User: A methionine sits on a helix in this target's binding site, flanked by arginines and a lysine. What does an antibody need to suit that surface? The target is the Xre/MbcA/ParS-like antitoxin toxin-binding domain-containing protein from Geothermobacter hydrogeniphilus.

Target sequence: MPDCHSALPDIDLHDVESRCRLAKMIMRLFDHWRLPVRDQAVLLGLSPKSGTTIARYRAGRPFADRQDLLGRAGHLLGIHQALRSIFPHNIELAYRWVSQPNKQFGNTAPIEIMKQGYEGLLRIRRHLELEAP

Starting antibody Fv: VH: EVQLVESGGGLVQPGGSLRLSCAASGFTLTFYFMHWVRQAPGKGLEWVASINDDGGDISYADSVKGRFTISADTSKNTAYLQMNSLRAEDTAVYYCARPLSVLMVRGLAYWGQGTLVTVSS VL: DIQMTQSPSSLSASVGDRVTITCRASQSIGNYLAWYQQKPGKAPKLLIYSASKLQSGVPSRFSGSRSGTDFTLTISSLQPEDFATYYCQQGQDFDDFLFTFGQGTKVEIK

Here is the predicted structure of the unmutated complex.
């Protein structure tokens, strides 16, 4: 809760321009994570076949003003912020972390847990926040 | 509490160079834009340069393009302004500033105390 | 580049007066305008962002409004602590980092 507040709570997400910028930030994060479009869609709570919707966000469409979507976006930003606290000197390691098989998750890449739903995003975020100094 | 502390100002001769630092505390630079804004003695505010955390979005005022370089080092939680080929008109207090939130580029809610740069023979 | 024309350059007012300061943008900037207050020897303080949104901790006597490319900062009843210089600042859109400050308006005691 406090970390979600620190990422998004100063922002009026009823505001269309803020949702456009949030979408751009998330799309850029997905590029750094090198995610296929189907994973991008699933992380946002969309069908893995929602490539057209993903393309529209990349083209500047605002995220819809929906609590689930905006909450997922906040957790995605929070995950990266926590990774940067854990890996302050190696941004490439922070970007690769979500896709690397990880013994703490049974040799499963954390992205596969994040894709299970909203609860999976929260689980990974909480794990990282406990690891962060 | 969010704090920004500028350093590296001083007296320098025309044509000289100076590097300013903006040390951030109370937050990490991740996802934030950082800005340099200057104010010549008795004059108004002039935006100088902006950078996001990964250096993918950098902008400069026309008056400093080619002479100044903004950078950010998230591992040190510090932004920098490298100033080369300094001129008398670059004399100013230099502020670093941060927007209210990670989603804002404008609306500079947090400012440092400023560091004075004097360019004089 | 977007030019910001701020007026007046200075004004004299008494405590209790209604004060209005304007900025005109040379082209449309939507609601991407902020207002700052600066006192001598201090860093600027954000008052208003997104044209009309009041920053936390700023007294409600301050308000911002927009009509087309004309932006207004209003102080409904001037207080002694409001004697300062005020600046507007624009940003064009999400992808542009063109920052332009107005030249400032000094509000002085009459």
């Amino acid at each position: 809760m406090p970390d979600c507040h620190s990422a998004l709570p100063d922002i009026d997400l009823h505001d269309v321009e803020s949702r456009c910028r949030l979408a751009k930030m998330i799309m850029r994060l997905f590029d750094h994570w090198r995610l296929p479009v189907r994973d991008q869609a699933v992380l946002l709570g969309l069908s893995p076949k929602s490539g057209t919707t993903i393309a529209r966000y990349r083209a500047g469409r605002p995220f819809a003003d929906r609590q689930d979507l905006l909450g997922r976006a906040g957790h995605l930003l929070g995950i990266h912020q926590a990774l940067r606290s854990i890996f302050p000197h190696n941004i490439e390691l922070a970007y690769r972390w979500v896709s690397q098989p990880n013994k703490q998750f049974g040799n499963t890449a954390p992205i596969e847990i994040m894709k299970q739903g909203y609860e999976g995003l929260l689980r990974i975020r909480r794990h990282l926040e406990l690891e962060a100094p | 509490e969010v704090q920004l502390v500028e350093s590296g100002g001083g007296l320098v001769q025309p044509g000289g160079s100076l590097r300013l630092s903006c040390a951030a505390s109370g937050f990490t630079l991740t996802f934030y834009f950082m800005h340099w804004v200057r104010q010549a003695p008795g004059k108004g505010l002039e935006w100088v340069a902006s950078i996001n955390d990964d250096g993918g979005d950098i902008s400069y005022a026309d008056s400093v393009k080619g002479r100044f370089t903004i950078s950010a080092d998230t591992s040190k939680n510090t932004a920098y302004l490298q100033m080369n080929s300094l001129r008398a008109e670059d004399t100013a207090v230099y502020y670093c500033a941060r927007p209210l939130s990670v989603l804002m580029v404008r609306g500079l809610a947090y400012w440092g105390q400023g560091t004075l740069v004097t360019v004089s023979s | 580049d977007i030019q910001m024309t701020q007026s007046p350059s200075s004004l004299s007012a008494s405590v209790g007066d209604r004060v209005t300061i304007t900025c005109r943008a040379s082209q449309s900037i939507g609601n991407y305008l902020a207002w700052y207050q600066q006192k001598p020897g201090k860093a600027p303080k954000l008052l208003i962002y997104s044209a009309s949104k009041l920053q936390s901790g700023v007294p409600s006597r301050f308000s911002g409004s927009r009509s087309g490319t004309d932006f207004t900062l209003t102080i409904s009843s001037l207080q002694p602590e409001d004697f300062a210089t005020y600046y507007c600042q624009q940003g064009q859109d999400f992808d542009d980092f063109l920052f332009t400050f107005g030249q400032g308006t000094k509000v002085e005691i009459k």

Expert: Every structure here is predicted, and every outcome is inferred from those structures without measurement. Numbering is sequential along each chain, and antibody residues are labelled heavy or light.

The methionine is target M25, initially touched by heavy F31 in CDR-H1 and heavy V102 and L103 in CDR-H3. In CDR-H2, heavy D54 and D57 form salt bridges with target R28. Each step is compared with the template, the best design so far.

User: Is heavy V102I predicted to be the better binder?

Expert: Yes, predicted better, so it becomes the template. Isoleucine keeps valine's packing on target M25 but loses its backbone hydrogen bond to target R21, while heavy R106 gains a salt bridge with target E17. That bridge or the larger nonpolar side chain may account for the improvement.

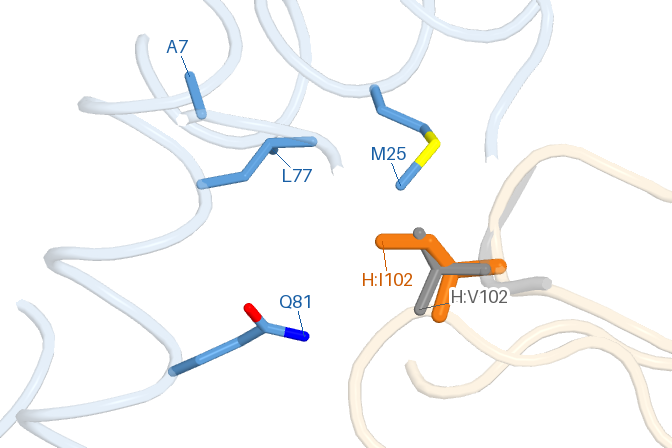
Heavy V102I near target M25, L77 and Q81, with the old side chain gray, the new one orange and target residues blue. These views use one predicted model apiece and draw its polar contacts as dashes; the text follows the consensus of the predictions, so the two can differ.

User: Is heavy F31D worth synthesizing, going by predicted binding?

Expert: No, it is predicted to bind far worse. Phenylalanine lies against target M25, L77, H80 and Q81, whereas the aspartate variant has no reliable pose. A small, charged group is presumably a poor cover for this partly nonpolar patch.

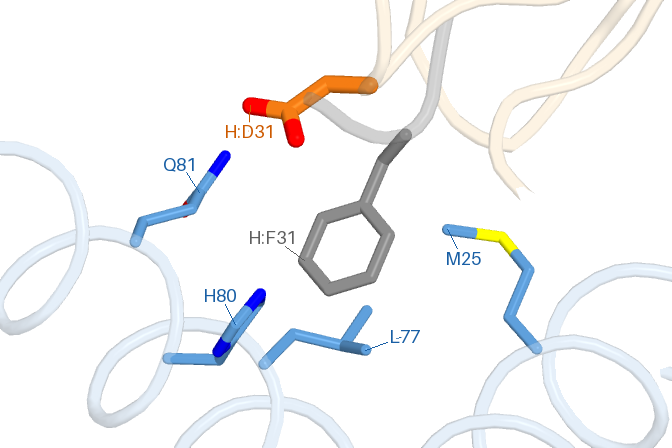
Heavy F31D laid onto the earlier pose, beside target M25, L77, H80 and Q81.

User: Is heavy F33W/light K53S expected to gain or lose affinity?

Expert: It is predicted to lose affinity. Heavy F33 rests on target R21, and light K53 in CDR-L2 pairs with target D12. Neither replacement keeps a steady contact, and the antibody shifts. Added bulk or lost charge could be responsible.

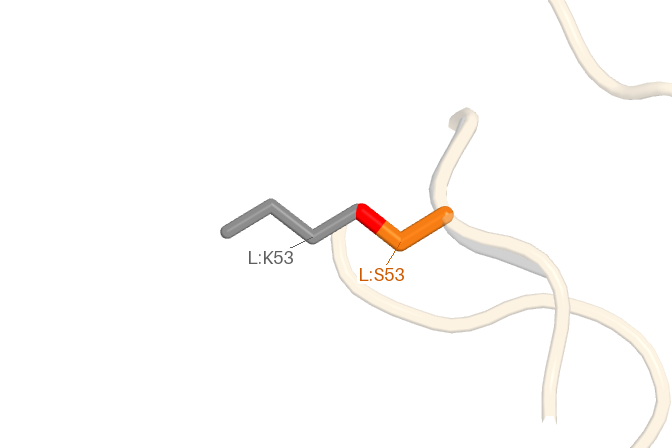
Light K53S, with the old binder laid onto the new pose and no target residue close enough to draw.

User: Does heavy V105Y make a better binder in the model?

Expert: No, it is predicted to be far worse. This CDR-H3 valine only grazes target R21; tyrosine finds no lasting contact, and the pose moves. So slight a contact hardly explains the loss, though the ring might disturb the loop.

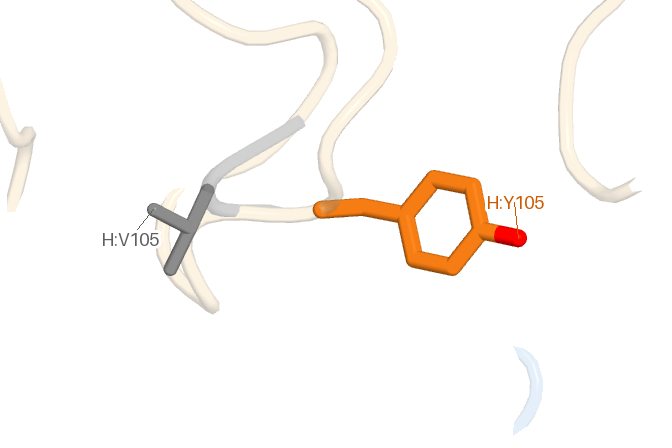
Heavy V105Y, with the old binder laid onto the new pose and no target residue within drawing range.

User: Would light F94D be worth making?

Expert: Probably not; predicted binding looks unchanged, so the template stays. In CDR-L3, phenylalanine leans on target E17, while aspartate just brushes target K24. The ring seems to contribute little in this pose.

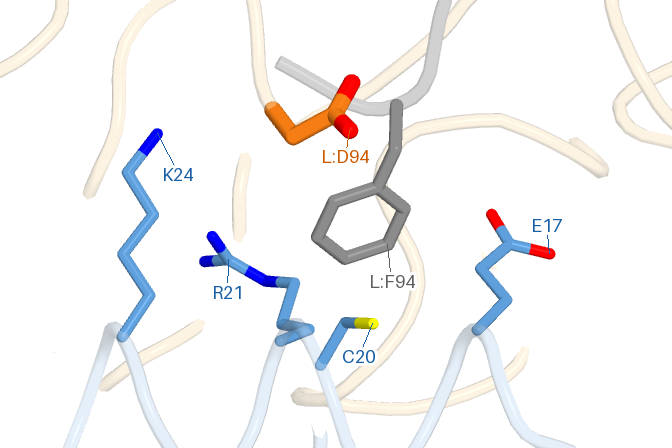
Light F94D with target E17, C20, R21 and K24.

User: Which way does heavy G56Y move predicted affinity?

Expert: Down, in the prediction. Where this CDR-H2 glycine scarcely reaches target R28, tyrosine packs against R28 and H32. However, heavy D54 loses its salt bridge to target R28, and heavy D57 its bridge to target K24. The new packing apparently fails to repay that cost.

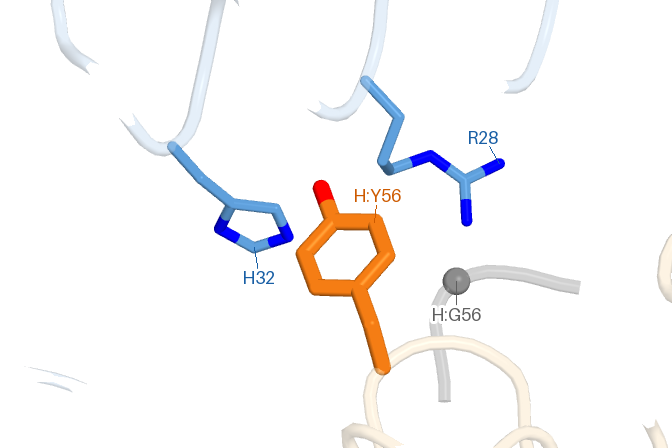
Heavy G56Y beside target R28 and H32.

User: Is heavy I102V/light F97Y predicted to bind better?

Expert: No, predicted worse. Valine still touches target M25 and recovers the backbone hydrogen bond to target R21. In CDR-L3, light F97 has no steady contact, and tyrosine only skims target K24. The result fits the earlier preference for isoleucine, although the tyrosine may contribute.

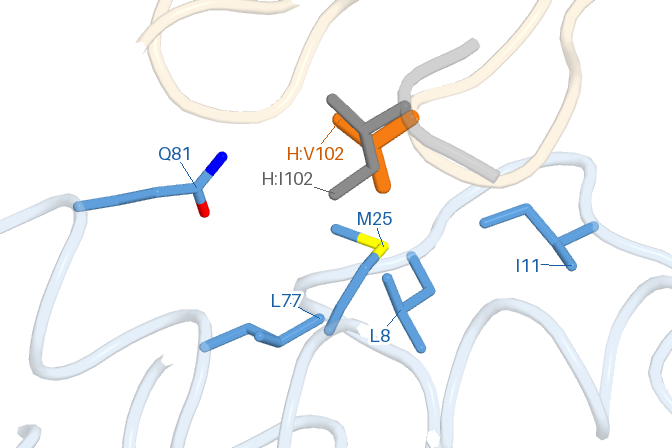
Heavy I102V near target L8, I11, M25, L77 and Q81.

User: Is heavy G55F worth synthesizing?

Expert: Yes, likely worth it: predicted binding is far better, and it becomes the template, keeping heavy I102. Glycine makes no steady contact, whereas phenylalanine packs on target M25, R28 and H32. The antibody repositions: heavy D54 leaves target R28 and H32 to hydrogen-bond with H80, and heavy D53 forms a salt bridge with target R84. The ring probably anchors this arrangement by burying nonpolar surface.

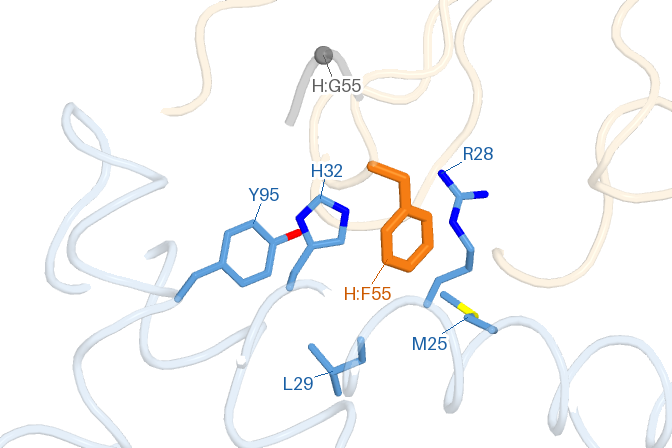
Heavy G55F, with the old binder laid onto the new pose, among target M25, R28, L29, H32 and Y95.

User: Does heavy I102S gain or lose computed affinity?

Expert: It loses a great deal of predicted affinity. Isoleucine now packs on target L8 and M25, while serine makes only glancing contact with target L8 and I11. A small polar side chain likely leaves these hydrophobic residues poorly covered.

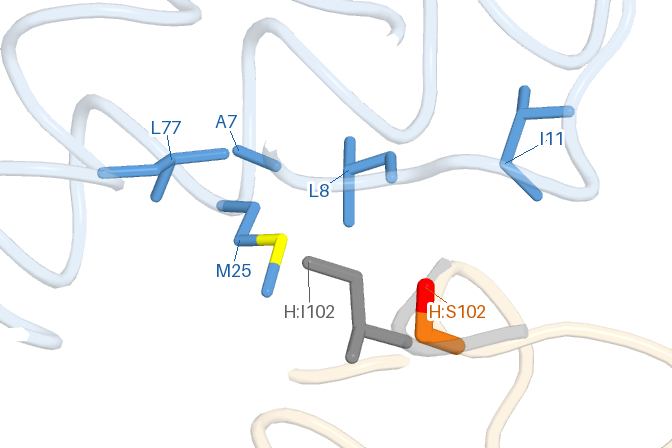
Heavy I102S near target L8, I11, M25 and L77.

User: Is heavy D57N/light D93H expected to be the better binder?

Expert: No, it is predicted to be far worse. Heavy D57 forms a salt bridge with target R28, as light D93 in CDR-L3 does with target K24. Asparagine hardly reaches R28, and histidine holds no steady contact. Removing negative charge opposite this basic helix is the likely cause, but the edits cannot be judged separately.

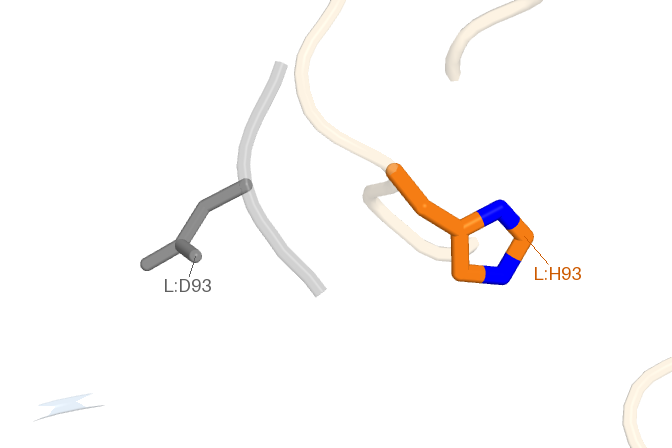
Light D93H, with the old binder laid onto the new pose and no target residue near enough to show.

User: Would heavy S101P be worth making?

Expert: No, it is expected to bind far worse. Serine sits against target I11, and with proline no dependable pose emerges. Proline restricts the backbone and removes its amide hydrogen, which may distort CDR-H3.

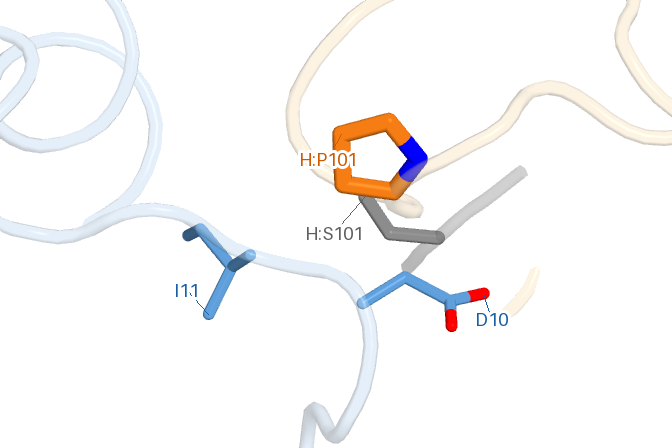
Heavy S101P beside target D10 and I11.

User: What does heavy D54N/I102V do to modelled affinity?

Expert: It gains predicted affinity and becomes the template. Heavy D54 has a salt bridge to target R84 and hydrogen bonds to H80 and Y95; asparagine instead makes backbone hydrogen bonds with H80 and R84. Valine keeps isoleucine's contact with target L8 but loses M25. Meanwhile, heavy F55 reaches target L29 and L77, suggesting a deeper seat. Neither edit is tested alone in this pose, so the credit stays with the pair.

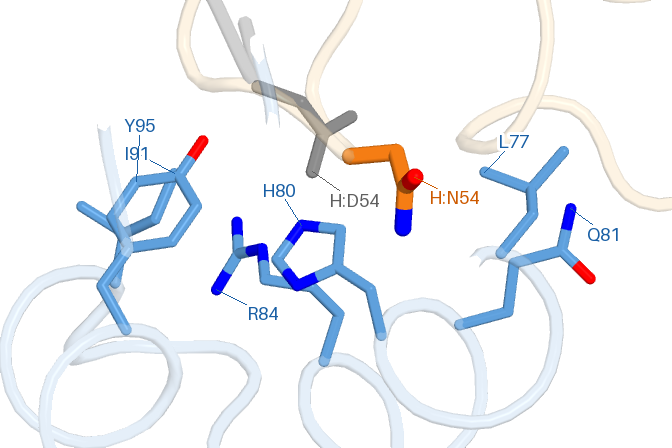
Heavy D54N among target L77, H80, Q81, R84, I91 and Y95.

User: Is heavy F55N predicted to bind better?

Expert: No, predicted far worse. Phenylalanine packs on target M25, L29, L77 and H80 and makes a backbone hydrogen bond to Y95. Asparagine retains only that bond, which points to the ring's packing as the important contribution.

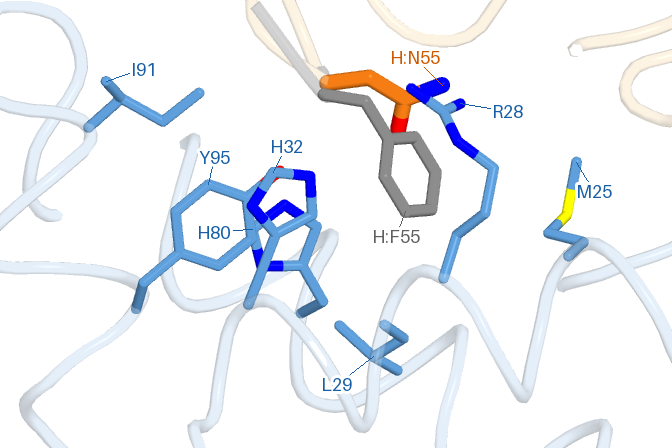
Heavy F55N among target M25, R28, L29, H32, H80 and Y95.

User: Is heavy F31Q/light F94Y worth synthesizing?

Expert: No, it is predicted to bind worse. Glutamine preserves heavy F31's contact with target Q81. Light F94 now rests on target M25 and R28, and tyrosine extends that to R21 and K24. Yet heavy F55 slips off target L77, which may outweigh the additions. Either edit could be responsible.

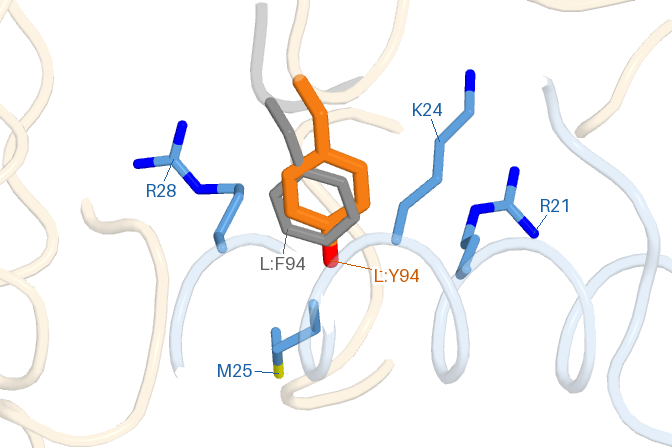
Light F94Y beside target R21, K24, M25 and R28.

User: Does heavy F55G/light Y32P gain or lose predicted affinity?

Expert: It is predicted to lose a great deal. Glycine removes the ring from target M25, L29, L77 and H80, while proline replaces a CDR-L1 tyrosine that only brushes target R21. No convincing pose remains. Given the asparagine result, losing the ring could suffice, though proline may add to the damage.

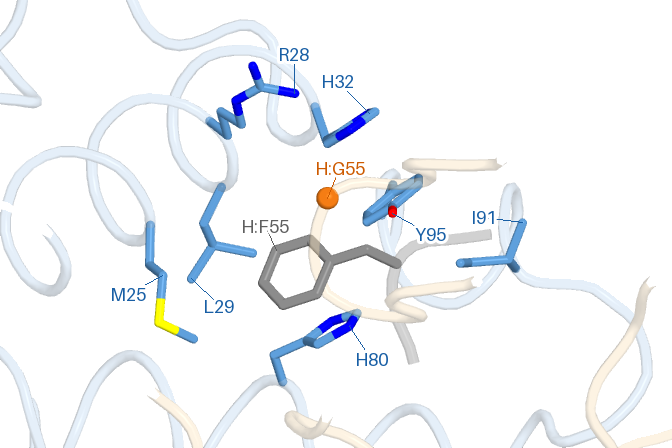
Heavy F55G among target M25, R28, L29, H32, H80 and Y95.

User: Is heavy F55E expected to make a better binder?

Expert: No, predicted far worse. Phenylalanine's packing around target M25, L29, L77 and H80 gives way to a variant with no trustworthy pose. Although target R28 is nearby, burying a carboxylate among methionine and leucines is probably too costly.

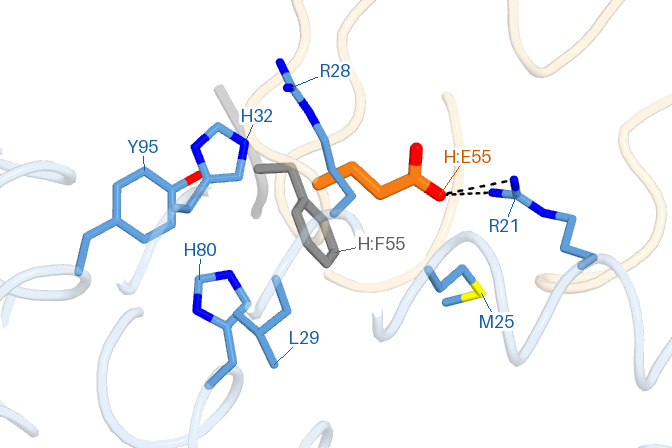
Heavy F55E among target R21, M25, R28, L29, H32 and H80.

User: Which design is best overall?

Expert: The one carrying heavy D54N/G55F, with heavy 102 back at its original valine. It has a confidently modelled interface and is predicted to bind far better than the start.

Final sequence: VH: EVQLVESGGGLVQPGGSLRLSCAASGFTLTFYFMHWVRQAPGKGLEWVASINDNFGDISYADSVKGRFTISADTSKNTAYLQMNSLRAEDTAVYYCARPLSVLMVRGLAYWGQGTLVTVSS VL: DIQMTQSPSSLSASVGDRVTITCRASQSIGNYLAWYQQKPGKAPKLLIYSASKLQSGVPSRFSGSRSGTDFTLTISSLQPEDFATYYCQQGQDFDDFLFTFGQGTKVEIK

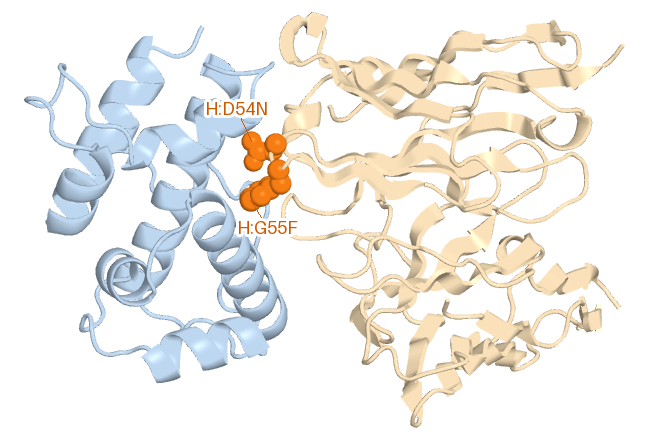
The final complex, with the target pale blue, the binder pale orange and side chains that differ from the start as orange spheres.

User: So what does this target want from a binder?

Expert: Above all, the predictions favor an aromatic ring at heavy 55, seated against target M25, L29, L77 and H80. They also favor nonpolar side chains in CDR-H3: valine or isoleucine at heavy 102 by target L8, with heavy L103 spanning target L8, I11, R21, L22 and M25. Heavy F31 is best kept.

Around that core, the preferred model uses complementary charges: heavy D53 with target R84, heavy D57 with target R28, light D93 with target R21, and light K53 with target D15 and E17. Heavy 54 can be a neutral hydrogen-bonding residue, at least alongside heavy V102.

The predictions disfavor the polar or charged replacements tried at heavy 31, 55 and 102, proline at heavy 101, tyrosine at heavy 56 or 105, and removing the acids at heavy 57 and light 93 together. Extra bulk appears useful where it covers the target's nonpolar patch, rather than wherever it can reach.